# Editing a minibinder against a Tsukamurella MerR regulator

The target is a MerR family DNA-binding transcriptional regulator from Tsukamurella, or possibly one domain of it. The site spans several helices and their connecting loops, mixing nonpolar surface with charged side chains.

Target sequence: MNADTSVIVKPELQMRDLCARTGATPRMIRHYEATGILAPDRGANGYRVFTEDDVRTVSDARCLIEAGLSAAETADLVGIVCGEAPATPEEVESALARIKDRRTVLDARIRELNAARRKLDELRDYVVDNR

Starting minibinder, 94 residues: NSFKKLFDSSDLPLIMLLAMMLVRRNEGSDDVEAVKQVISILLEAMADAVRDNEEAYKAVKSYLKSLKESSGDAKEAIKDFRSFLESLKEILSQ

In silico complex, binder last:
Amino acid sequence: MNADTSVIVKPELQMRDLCARTGATPRMIRHYEATGILAPDRGANGYRVFTEDDVRTVSDARCLIEAGLSAAETADLVGIVCGEAPATPEEVESALARIKDRRTVLDARIRELNAARRKLDELRDYVVDNR
Amino acid sequence: NSFKKLFDSSDLPLIMLLAMMLVRRNEGSDDVEAVKQVISILLEAMADAVRDNEEAYKAVKSYLKSLKESSGDAKEAIKDFRSFLESLKEILSQ
Repeated sequence: MNADTSVIVKPELQMRDLCARTGATPRMIRHYEATGILAPDRGANGYRVFTEDDVRTVSDARCLIEAGLSAAETADLVGIVCGEAPATPEEVESALARIKDRRTVLDARIRELNAARRKLDELRDYVVDNR
Repeated sequence: NSFKKLFDSSDLPLIMLLAMMLVRRNEGSDDVEAVKQVISILLEAMADAVRDNEEAYKAVKSYLKSLKESSGDAKEAIKDFRSFLESLKEILSQ
């Protein structure tokens, strides 16, 4: 904050502030951005600016990653599992249903991608055999 | 009839993480019945996820039975569940 000006102070956080608030390292934050967990804005000076919502997102993501989840799995679950109020049975059931639904969607996509890959392998084999 | 394999083990890490996070959310609760209900729901999901691992499945089902029969308070139930999660991790790392 520039205390010697009349500029209104905004609640913008820089990388240092975010790391101090969440316990995450700058390397972790850059990884979260690269994988889609975070999408920070850029300030007028071109540097990343973060919000209070980003603090919560990073704290949730760090919990999930440190427990062994991939970044993609973490992006799907952020906001469901890390809260302050006691979890209710309904919230637990909802979170489990989301996990099952996500696995079902991913399995279907994997089948589609494998089928596409098999078609490409067949084309490659045809081209190689008929050179 | 080539079919996709049964679940790989990756569902379980997410369920266990969910369990640790949701138990953390409930550490301050004094409602032992609500806490036991949350833990029971998580244990049923874990049993489903490990059904092909006989040792893990038996451990989860045994713990679920002991939880339903327990008479401790909410803090005790949470502490015991955290310990069980560590035991389950050990079984799965074999």

Every structure and binding effect here comes from a computer model, and none is measured.

Binder helix 1 initially runs from target R103, across a hydrophobic patch, to the target loop around A87. Helix 2 rests on target P89, V92, E93 and L96. Each design edits the best one so far, called the parent. Residues belong to the binder unless marked as the target's.

## Helix 1 and the surface around target P89

Honestly, the P13->N mutant looks like an improvement in the model. Neither residue holds a steady target contact, but F7 gains one with target L96. Proline disrupts helical hydrogen bonding, so removing it may let helix 1 sit better. This becomes the parent.

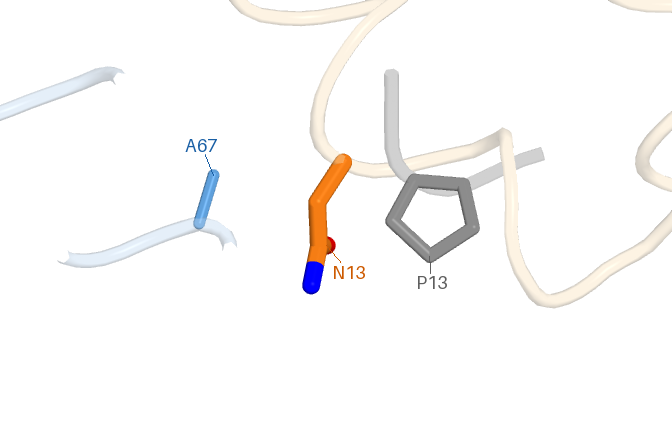
P13->N near target A67, with the old side chain gray, the new one orange and the target blue. Each close-up shows one of several predicted models, with close polar atoms joined by dashes; a bond that most other predictions lack is treated as absent in the text.

Predicted affinity for V38->A: essentially unaltered. The helix 2 valine touches target T88, P89 and V92, while alanine keeps only P89. A34 also reaches that proline now, perhaps compensating. The parent stays.

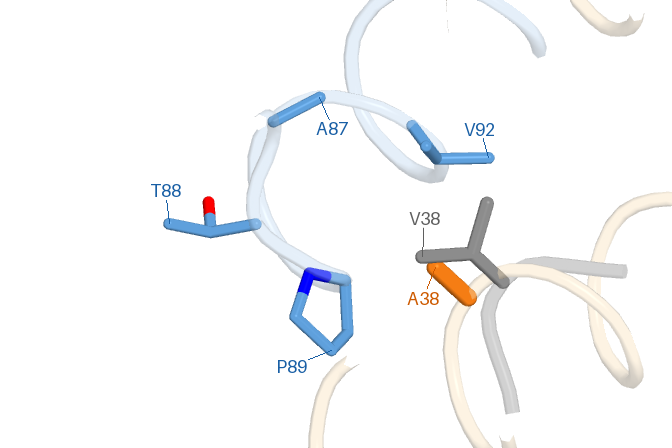
V38->A beside target A87, T88, P89 and V92.

Once Q37->E is introduced, the modelled interaction strengthens. Both side chains lie against target P89, so the local contact doesn't explain the gain. On helix 1, L18 trades target L96 for I99, L22 adds target V81, and R25 adds target P86. E37 carries forward.

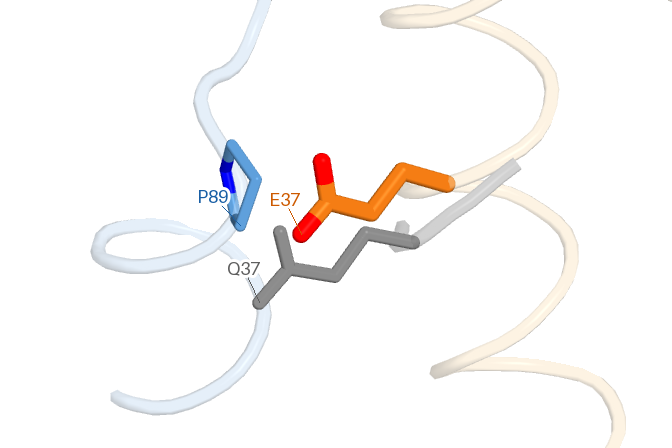
Q37->E next to target P89.

## The target loop around A87

The N26->Y variant shows reduced predicted binding. At this end of helix 1, tyrosine keeps the contact with target P86 and the hydrogen bond to the target A87 backbone, but neither it nor L22 nestles against that alanine any longer. The ring may be too bulky here. The distant salt bridge from D8 to target R103 also goes, and the parent keeps N26.

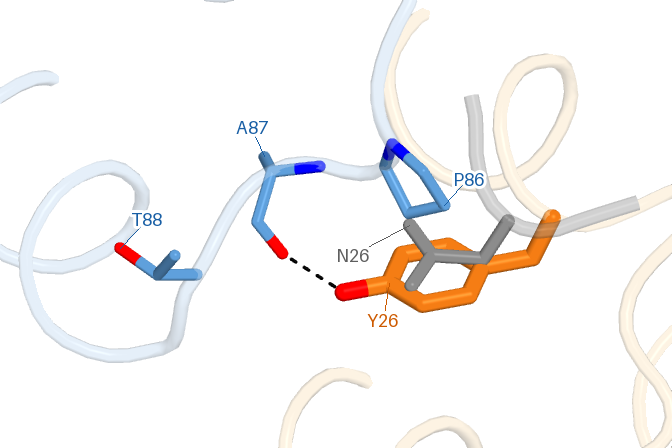
N26->Y with target P86, A87 and T88.

The L6->A/L22->I/R25->M/I41->V design looks like a big step backward in the prediction. R25 hydrogen-bonds to the target backbone at I80, G83 and A85 and pairs with target E91. Methionine can do neither, and merely leans on target V81, C82 and A87. Meanwhile, A6 only grazes target K100, I22 loses target V81 and A87, and V41 loses target P89. The arginine is a plausible main cause, though no edit is isolated. None is kept.

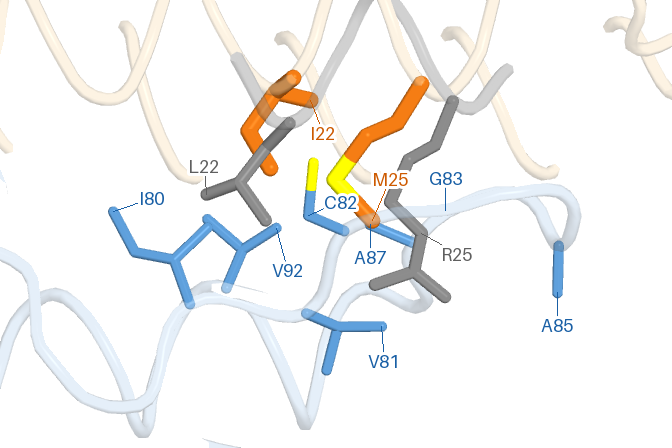
R25->M and L22->I near target V81, G83, A85, A87 and V92, with the old binder overlaid on the new pose.

## The middle of helix 1

Computed affinity for F7->L/L17->A/M21->I/A34->R: improved. L7 keeps target I99 and K100 but gives up L96. A17 only brushes target C63, L64 and A67, where leucine sat against the first two. I21 retains methionine's partners, target D60, L64 and V81, and R34 on helix 2 adds glancing contact with the target loop. The stiffer isoleucine may suit that surface, but the contacts don't single out a cause. All four edits enter the parent.

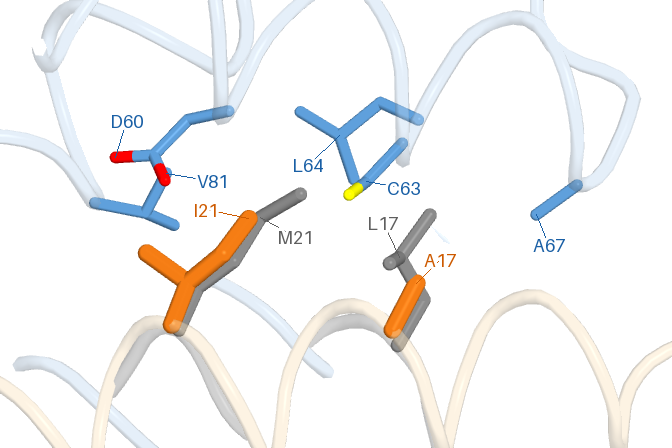
M21->I and L17->A facing target D60, C63, L64, A67 and V81.

With L14->A in place, the predicted interaction persists about unchanged. Leucine covers target A67, L69 and I99, whereas alanine reaches only I99. The extra coverage apparently adds little, which shows that a well-connected residue can still be dispensable. The parent retains L14.

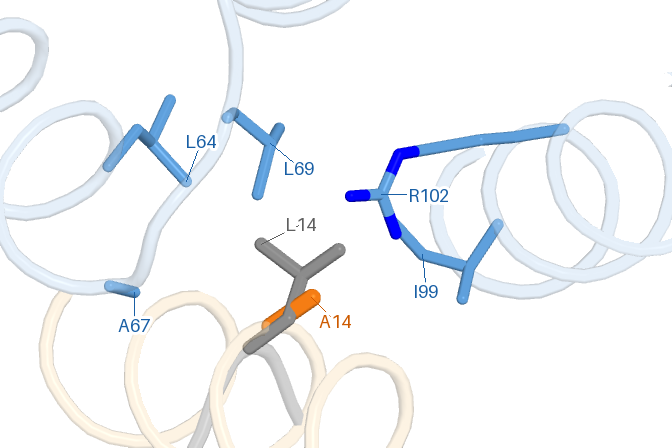
L14->A among target L64, A67, L69, I99 and R102.

## The start of helix 1 and target R103

The D11->E variant shows much the same modelled binding. The longer acid preserves the salt bridge to target R103 but leaves target I99. Nearby, L7 shifts toward target R103 and L106, and S10 loses its hydrogen bond to that arginine. These changes may cancel out, and D11 stays.

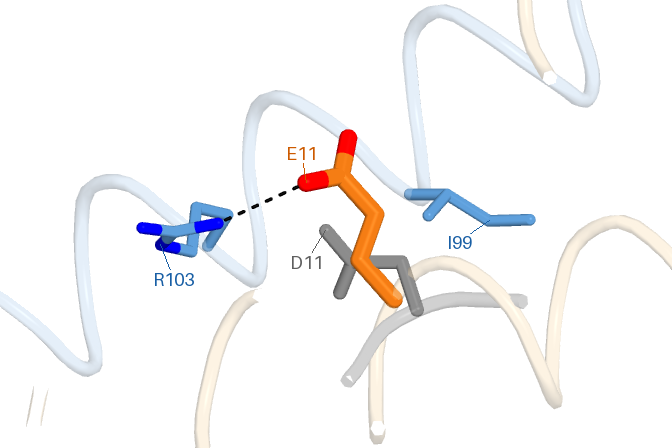
D11->E with target I99 and R103.

Honestly, D8->R looks like a wash in the model. A salt bridge to target R103 gives way to neighbouring positive charges, normally an unfavourable swap. Perhaps water screens them, or D11 is partner enough for the target arginine. The edit is not kept.

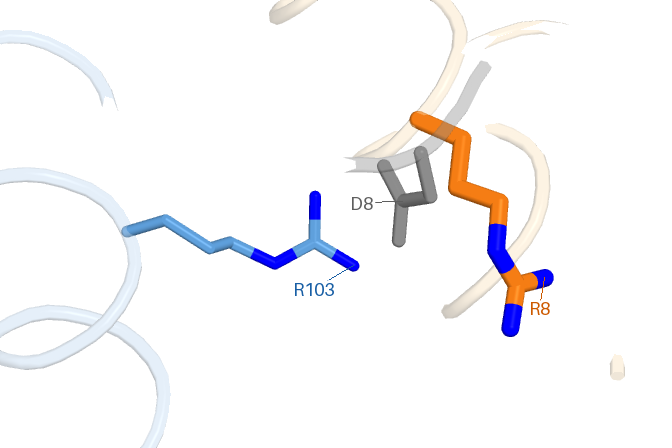
D8->R beside target R103.

Expected affinity for F3->Y/L7->Y/A17->S: about the same. Y7 keeps leucine's contacts with target I99 and K100 and adds target L96, including a backbone hydrogen bond. Position 3 still has no steady partner, and S17 skims the target as alanine does. A new hydrogen bond may only repay the cost of shedding water. The parent stands.

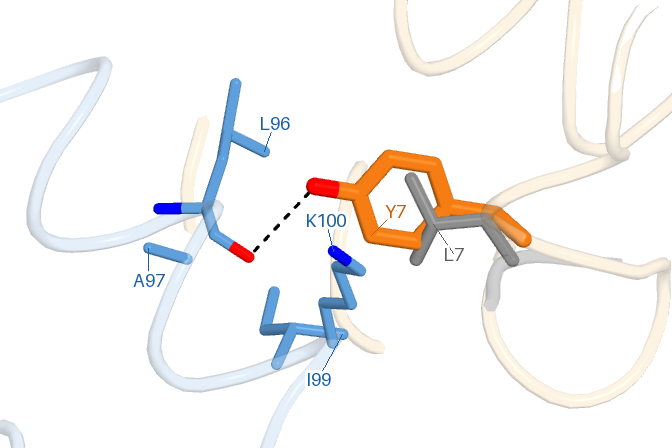
L7->Y near target L96, A97, I99 and K100.

## The hydrophobic centre and neighbouring loop

Once A17->F/L18->Q/I21->S/I41->R is introduced, the predicted interaction weakens sharply. The model cannot place this design reliably, so its contacts are unknown. In the parent, L18 lies against target L64, L77, A95 and I99, I21 against target D60, L64 and V81, and I41 against target P89, V92 and E93. Polar replacements probably suit this largely greasy surface badly, and F17 may add crowding. All are discarded.

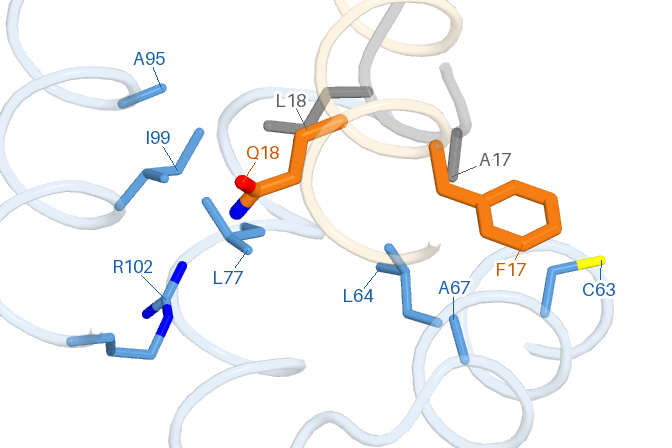
L18->Q and A17->F with target C63, L64, A67, L77, A95 and I99.

The F3->Y/D8->E/R25->H/S29->I variant shows greatly reduced computed binding. H25 touches only target C82, giving up arginine's backbone hydrogen bonds and its bridge to target E91. E8 loses target R103, Y3 has no stable partner, and I29, in a binder loop, meets target P86 as serine does. Since position 8 tolerates even charge reversal, suspicion again falls on replacing R25, without proof. The parent is unchanged.

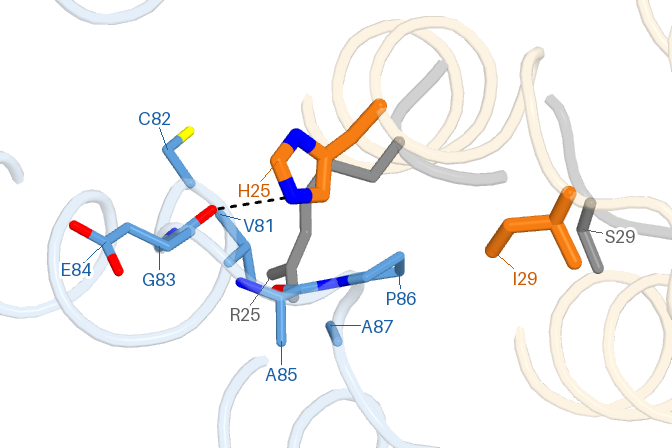
R25->H and S29->I along target residues V81 to A87.

## The tip of helix 1 and the face of helix 2

On its own, F3->Y looks like a draw in the prediction. Neither ring engages the target consistently, so the added hydroxyl seems to have nothing to do. The parent stays as it is.

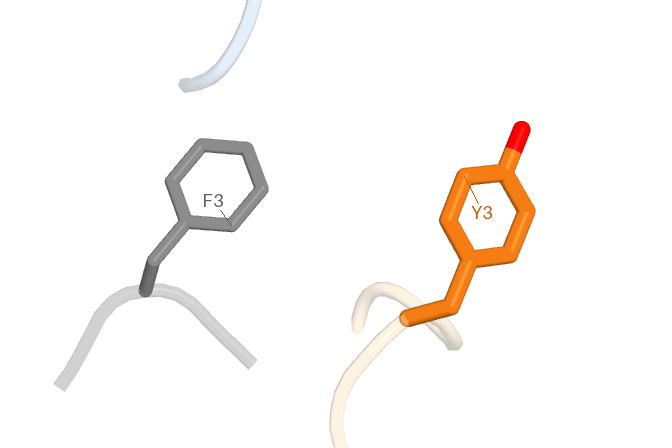
F3->Y with the old binder overlaid on the new pose and no target residue near enough to draw.

Predicted affinity for F3->Y/I41->L/A45->S: improved. On helix 2, L41 keeps target P89, V92 and E93, and S45 keeps target L96. On helix 1, Y3 now reaches target I110, L7 moves from target I99 and K100 to R103, and L14 adds target R102. Because the tyrosine is neutral alone, the helix 2 edits probably contribute, perhaps by adjusting how the whole binder sits. This design becomes the parent.

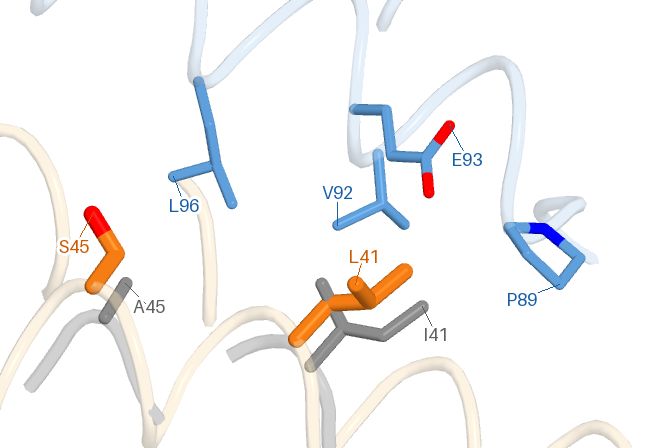
I41->L and A45->S against target P89, V92, E93 and L96.

## The edge at target D60, and helix 2 again

Once R24->K is introduced, the modelled interaction weakens greatly. The helix 1 arginine forms a salt bridge with target D60 and lies against target R56 despite their like charges. Lysine holds neither, and at the far end Y3 loses target I110. Charge alone is evidently insufficient: arginine's reach and flat guanidinium group probably matter. R24 stays.

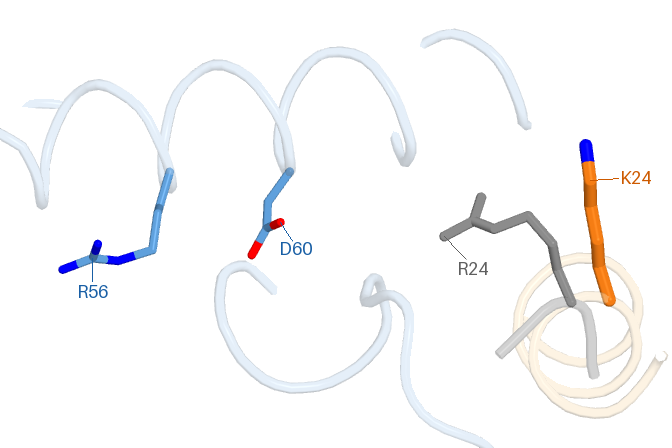
R24->K near target R56 and D60.

The K4->A/R24->K/V38->Q/L41->F variant shows far weaker predicted binding. No reliable pose emerges, leaving only the parent's contacts to reason from. There, K4 hardly reaches target R103, while V38 and L41 share target P89 and V92. R24->K is very damaging by itself, so it is unclear whether polar Q38 or bulky F41 adds harm. None of these edits is kept.

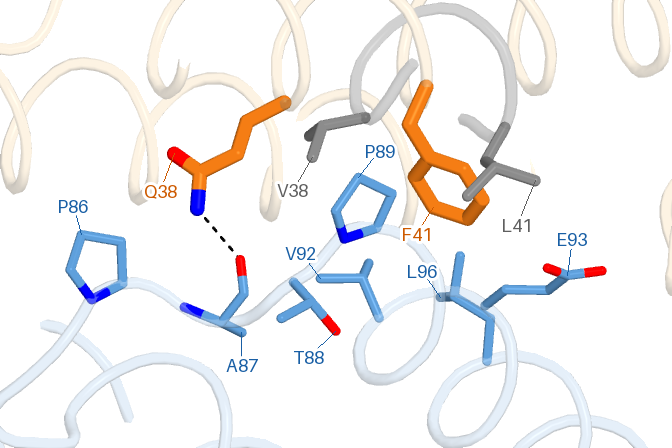
L41->F and V38->Q with target P89, V92, E93 and L96.

## The whole interface

The best design comes from F3->Y/I41->L/A45->S and also inherits P13->N, Q37->E and F7->L/L17->A/M21->I/A34->R. It is predicted to bind far better than the start, with a confidently modelled interface.

Final sequence: NSYKKLLDSSDLNLIMALAMILVRRNEGSDDVERVKEVISLLLESMADAVRDNEEAYKAVKSYLKSLKESSGDAKEAIKDFRSFLESLKEILSQ

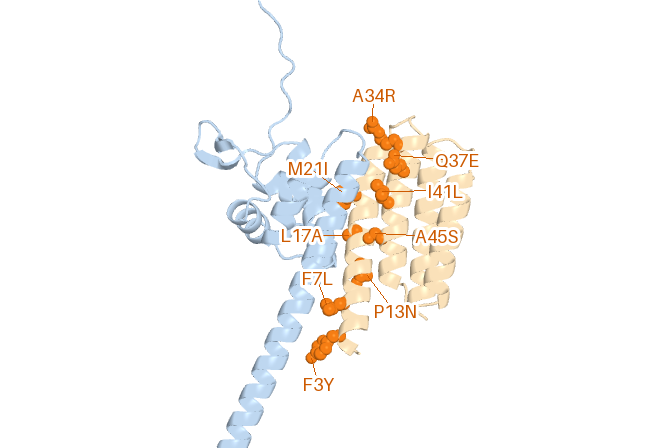
The final complex, with the target pale blue, the binder pale orange and side chains that differ from the start as orange spheres.

The predictions favor an aliphatic centre, with I15, L18, I21 and L22 covering the surface around target L64, V81 and I99, and L41 and L42 meeting target V92. Beside it they favor specific polar partners: arginine at 24 for target D60, compact asparagine at 26 for the target loop and, judging from combined edits, arginine at 25 for that loop's backbone and target E91. They also prefer glutamate to glutamine at 37 and asparagine to proline at 13.

Positions 8, 11, 14 and 38 tolerate the single edits tried. The changes to avoid, according to the predictions, are lysine at 24, tyrosine at 26 and, less certainly, replacing R25 or making the hydrophobic centre polar.